An arginine at the end of a helix, with a second arginine on the loop just beyond, marks this site on a predicted nucleic acid-binding PIN domain protein from Candidatus Kentron. Beside the pair lies a hydrophobic patch edged with acidic residues. Our binder is a nanobody, and both chains are numbered sequentially rather than by an antibody scheme. All structures and outcomes here are computed predictions, untested by experiment.

Target: MDIVIDASAILTVIVDEPERNRVIEITTGHSLVGPGSLPWEIGNAFSSMLKRHRLSLKDAQQGLSIFQSVPIRYLAVDLENAVSIAHANNLYAYDAYFLDCASRHAVPLLTLDRPLRRATERIGVHVLEI

Starting nanobody: QVQLAESGGGLVQAGGSLRLSCAASGRTGRIFAMGWFRQAPGKERDFVAGIGSIGGRTYYADSVKGRFTITRDNYKNTLYLQMDSLKPEDTAVYYCKGEYFGSSLLIPIDVWGQGTLVTVSS

Computed backbone of the complex, before any changes:
Amino acid sequence: MDIVIDASAILTVIVDEPERNRVIEITTGHSLVGPGSLPWEIGNAFSSMLKRHRLSLKDAQQGLSIFQSVPIRYLAVDLENAVSIAHANNLYAYDAYFLDCASRHAVPLLTLDRPLRRATERIGVHVLEI
Amino acid sequence: QVQLAESGGGLVQAGGSLRLSCAASGRTGRIFAMGWFRQAPGKERDFVAGIGSIGGRTYYADSVKGRFTITRDNYKNTLYLQMDSLKPEDTAVYYCKGEYFGSSLLIPIDVWGQGTLVTVSS
């Protein structure tokens, strides 16, 4: 089935964080989907780490290569609805794109972000547990 | 979000050793770097050591290089600072710092612990 994966969850796979194995387990045998903003968040995360000198350019390029190897299908988001969700749930729009994406397409959301998980439950979208 | 709690400070004689711990809780999967800073009385907070998530790259201030070792246990979400060959000038309040992505991966956030006092006597 389709699963909306948020940026924090995919990042754990890319950078080999402790939750990596659990994310792989949950996603195995499923199709990953997300809003078109997801690659921009990944790019910004690596740029931020480079600006803070937390990794080499070579390591960042390797991480981006891993991300690009993950097959993700990008789904449409309704910007007006996403902003409404963000306002109602005290989120920024970039988080709400994942909620709109999951709600609009009737697919569960996978996230490591507890505030995002709580907002997902409040709007009646199924959230996968880690 | 992320909360940090330091422990392991205390009084030690010059030449001795001490190990600091920093327990992280909350959104620890979003942390991309952690580190130790210290502040002696009347001075600015100075960098001591840091560690990044990717590759485990470590960084040390020149004044502690070869004497201090930073490590991170990702499964326990705990940062350590092993301090050997301690000198009176190492006396300071030691702060744990975490760097993590808050809402979305667009906003890097710094978070600090409350500090733990290390006193090195002659």

At the outset, CDR3 does much of the work. Its E99 and D110 pair with the target's R52, E99 also reaches target R54, and its F101 and L105 cover the patch around target L11 and A45. Each variant is compared with the parent sequence, the best design at that point.

Following the CDR3 swaps E99Y, S104L, L106S and D110W, predicted binding is sharply reduced. The variant has no reliable pose. It gives up both carboxylates facing the target's arginines and the leucine lying against target E41, N44 and Y94. Either loss could be costly, but we cannot separate them.

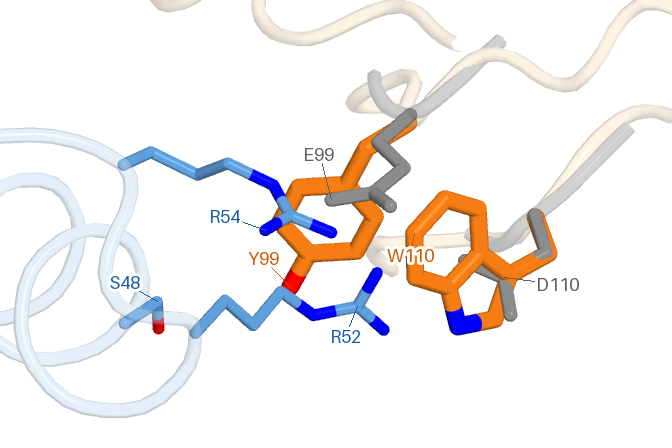
E99Y and D110W, laid onto the parent's pose near target S48, R52 and R54, with old side chains gray, new ones orange and target residues blue. Dashes in these pictures mark polar contacts in a single prediction; the text counts only contacts that most of the models share.

For this binder, I107F is predicted to be binding-neutral. Neither side chain makes a lasting target contact from this CDR3 position, so the ring seems to add little, and the parent sequence stands.

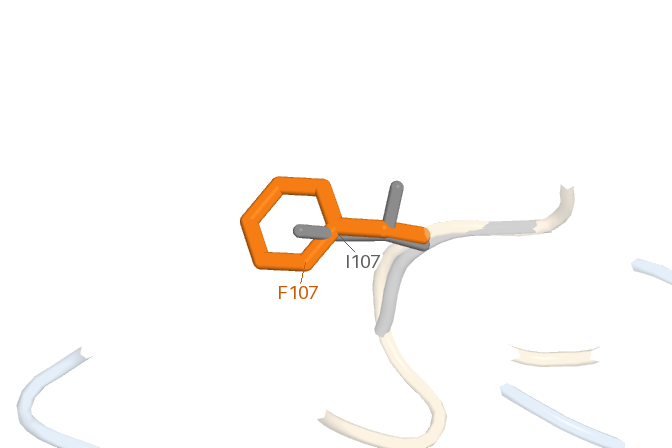
I107F, with no target residue near enough to draw.

The model suggests that L105Y leaves affinity lower than before. The leucine nestles among target A7, L11, E41 and A45, while its backbone hydrogen-bonds to E41 and N44. Tyrosine gives no dependable pose, perhaps because its longer, polar-tipped side chain cannot fit while those bonds hold.

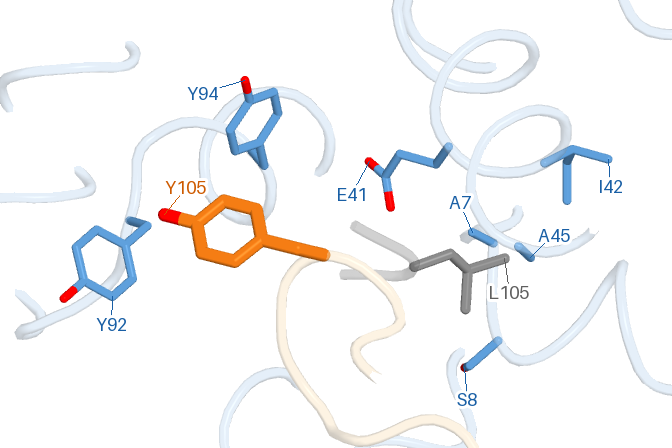
L105Y amid target A7, S8, E41, I42, A45, Y92 and Y94.

The computed effect of Y59W on binding is positive. This CDR2 position trades a hydrogen bond to the backbone of target H53 for packing against R54, and a broad indole plausibly suits that arginine's flat guanidinium. Elsewhere, binder R27 exchanges its salt bridge to target D113 for contacts with L112, and binder L106 stops packing against target N44. W59 is carried forward.

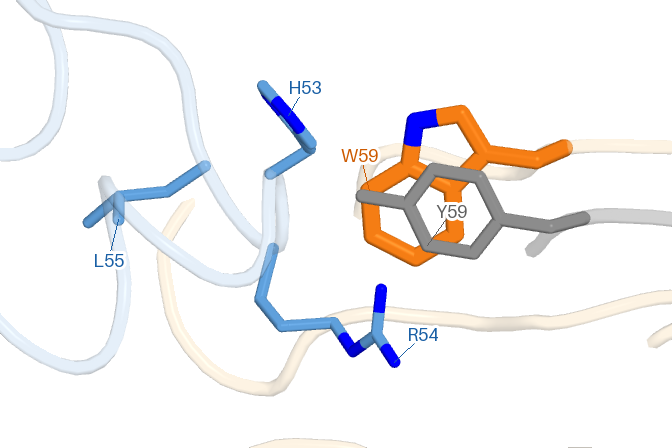
Y59W beside target H53, R54 and L55.

Following G29D, the target is expected to be bound far worse than by the parent sequence. The CDR1 glycine grazes target T12, E17 and E19, whereas the aspartate only brushes L112. Binder R72 loses its salt bridge to target E17, and binder F101 comes off target L11. Repulsion from the two glutamates is a likely cause.

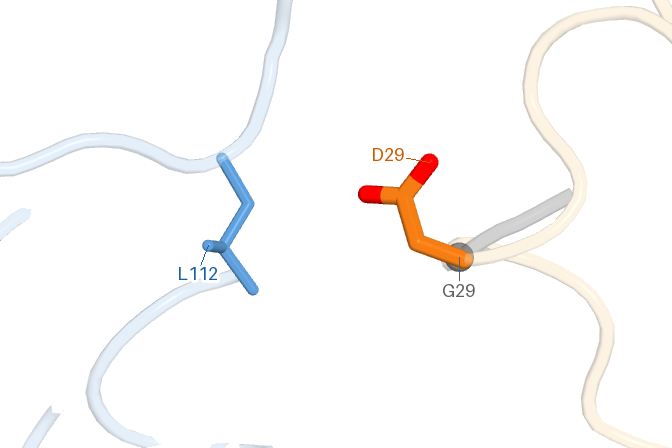
G29D near target L112, with the old binder laid onto the new pose.

Where G52Q and D110S are made, modelled affinity falls steeply. Binder G52, in CDR2, lies just within reach of target R54 and may have no room for glutamine, while serine cannot keep D110's salt bridge to target R52. Without a trustworthy pose, either could be responsible.

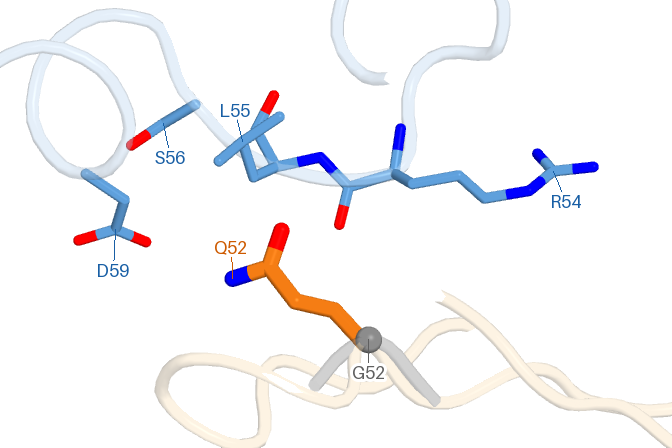
G52Q, laid onto the parent's pose near target R54, L55, S56 and D59.

Following T28S, I31V, F32L and S104K, computed binding is greatly reduced. The first two sit at the CDR1 fringe, but F32 rests on target M49, R52 and R54, and binder S104 hydrogen-bonds to target D95 in this parent. No clear pose emerges. I suspect the lost ring, though no variant tests it alone.

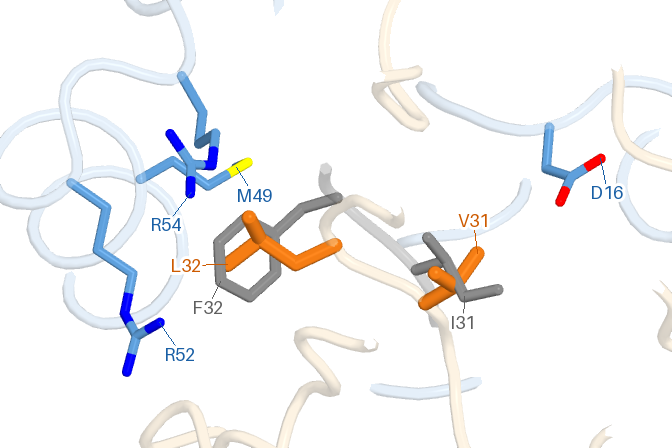
F32L and I31V with target D16, M49, R52 and R54.

For this binder, combining F101I, S103G, S104T and L105V is predicted to hinder binding severely. In this parent, F101 covers target L11, A45 and M49, and binder L105 meets target Y94. Smaller, beta-branched side chains may underfill the patch, and glycine may loosen the loop, but the variant cannot be placed with confidence.

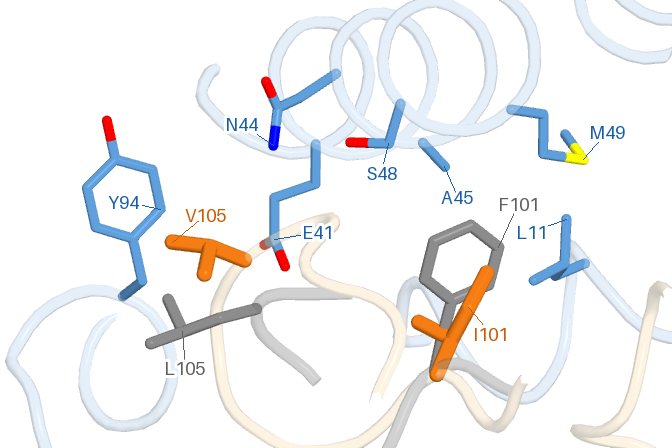
L105V and F101I, laid onto the parent's pose among target L11, E41, N44, A45, S48, M49 and Y94.

The model suggests that G29F, R57Y, I107F and P108V together leave affinity higher than before. In CDR2, position 57 shifts from target L55 and S56 to R54 and L55, replacing a positive charge with a ring beside a basic loop. In CDR3, F107 now reaches target Y92, and position 108 moves from target S48 to R52. Binder F29 only skims target E17 and E19, which suggests that aspartate's trouble there was charge rather than size. All four are kept, with no single swap credited, and I107F alone was neutral earlier.

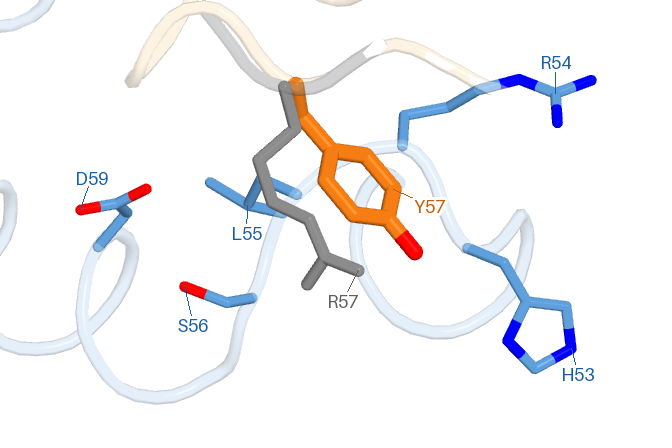
R57Y alongside target H53, R54, L55, S56 and D59.

The predicted effect of E99W on binding is strongly negative. The glutamate lies against target R52 and forms salt bridges with both R52 and R54, and tryptophan yields no settled pose. This single swap argues that the position needs its charge, although the added bulk may also hurt.

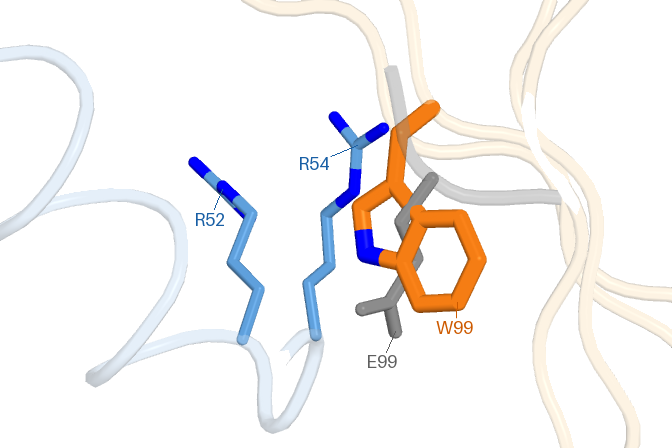
E99W facing target R52 and R54.

Following G55Y, S103L, S104A and D110E, the target is expected to be bound much less well than by the parent sequence. In CDR2, Y55 gains contacts with target L55 and D59, while binder E110 preserves the salt bridge and A104 stays peripheral. However, L103 forfeits serine's hydrogen bond to target D95, and binder F107 leaves target Y92. A greasy side chain among carboxylates may be unfavorable, but these contacts hardly explain so large a drop.

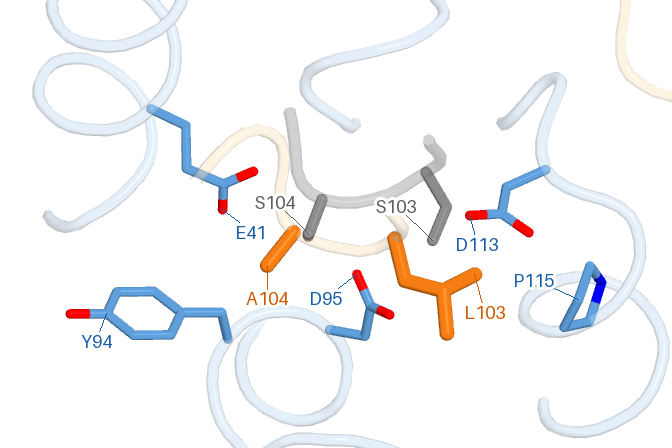
S103L and S104A near target E41, Y94, D95, D113 and P115.

Where F32Y, Y57W, F101Y and S103A are made, predicted affinity plunges. Both phenylalanines lean on target M49, where added hydroxyls could be buried without partners. Tryptophan also needs more room by target R54 and L55, and alanine cannot hydrogen-bond to D95. With no credible pose, these remain guesses.

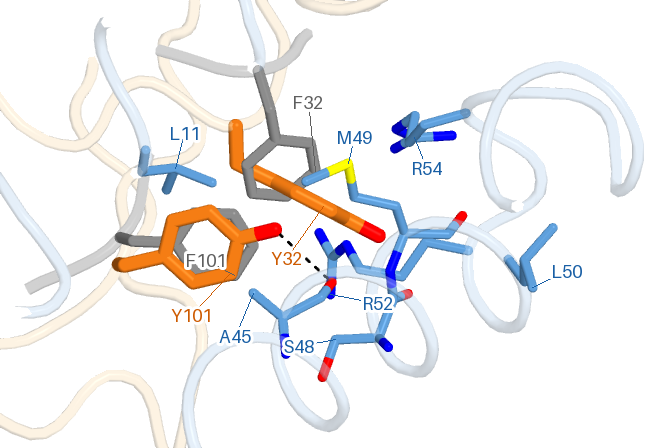
F32Y and F101Y among target L11, A45, S48, M49, L50, R52 and R54.

Following Y57L and S103N, modelled binding is essentially unaltered. Leucine holds target L55 but lets go of R54, and asparagine stays near D95 without the hydrogen bond. Neither lost contact appears essential, and the parent sequence is retained.

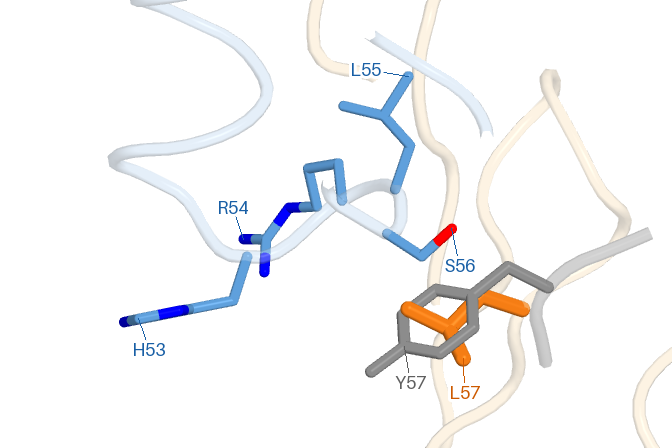
Y57L next to target H53, R54, L55 and S56.

For this binder, pairing R30S with I109F is predicted to help binding. In CDR1, R30 rests on target S8, whereas serine just brushes E17, and the binder's neighbouring F29 gains packing against target E19. Position 109, in CDR3, has no steady target contact either way. The loops may settle better, but the contacts give no clear explanation. Both swaps are kept.

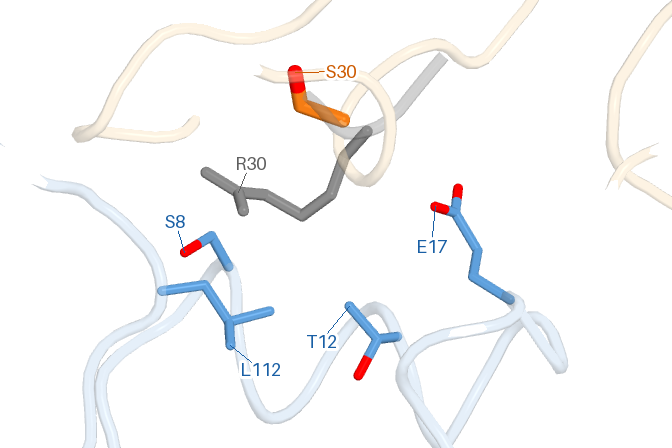
R30S with target S8, T12, E17 and L112.

The model suggests that R27Y and G55S leave affinity lower than before. Tyrosine still lies against target D113 but cannot replace the arginine's salt bridge. Binder S55 makes only glancing contacts, and binder Y57 slips off target R54. Either loss might account for the decline.

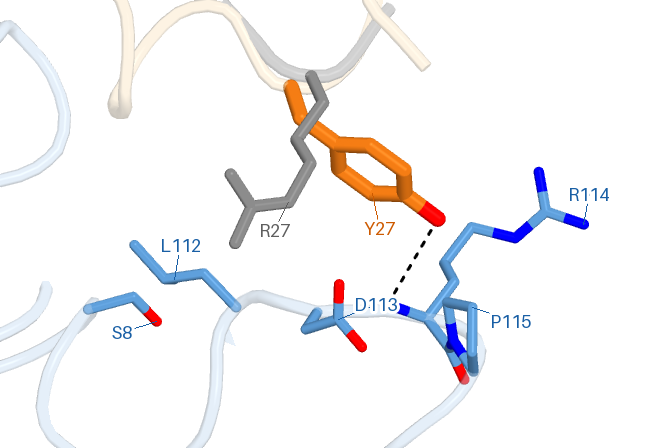
R27Y near target S8, L112, D113, R114 and P115.

The best design overall carries G29F, R30S, R57Y, Y59W, I107F, P108V and I109F. Its interface is modelled with confidence, and it is predicted to bind far better than the starting nanobody.

Final nanobody: QVQLAESGGGLVQAGGSLRLSCAASGRTFSIFAMGWFRQAPGKERDFVAGIGSIGGYTWYADSVKGRFTITRDNYKNTLYLQMDSLKPEDTAVYYCKGEYFGSSLLFVFDVWGQGTLVTVSS

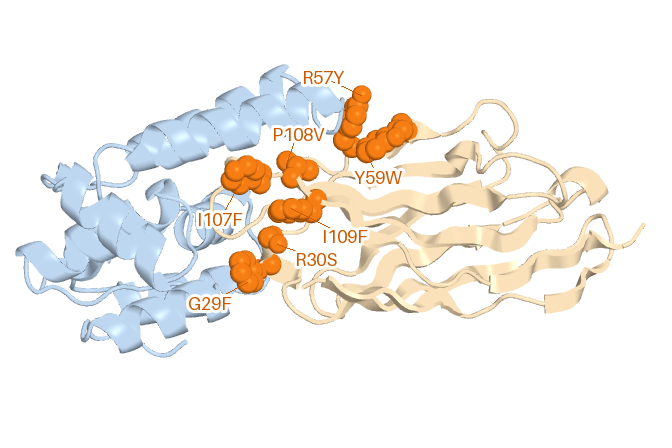
The whole final complex, target pale blue and binder pale orange, with side chains that differ from the start as orange spheres.

The predictions favor a binder that meets the target's R52 and R54 with both charge and packing: carboxylates at 99 and probably 110, phenylalanine at 32 and tryptophan at 59, with tyrosine or leucine at 57 against target L55. On the hydrophobic patch they favor keeping binder F101 and L105, including the latter's backbone hydrogen bonds, flanked by I54, L106 and F107. Along the acidic edge, the preferred design has arginine at 27, phenylalanine at 29 and small polar residues at 30, 103 and 104, though that evidence comes from combined swaps. The clearest things to avoid are a negative charge at 29, tyrosine at 105, and a bulky neutral side chain in place of E99.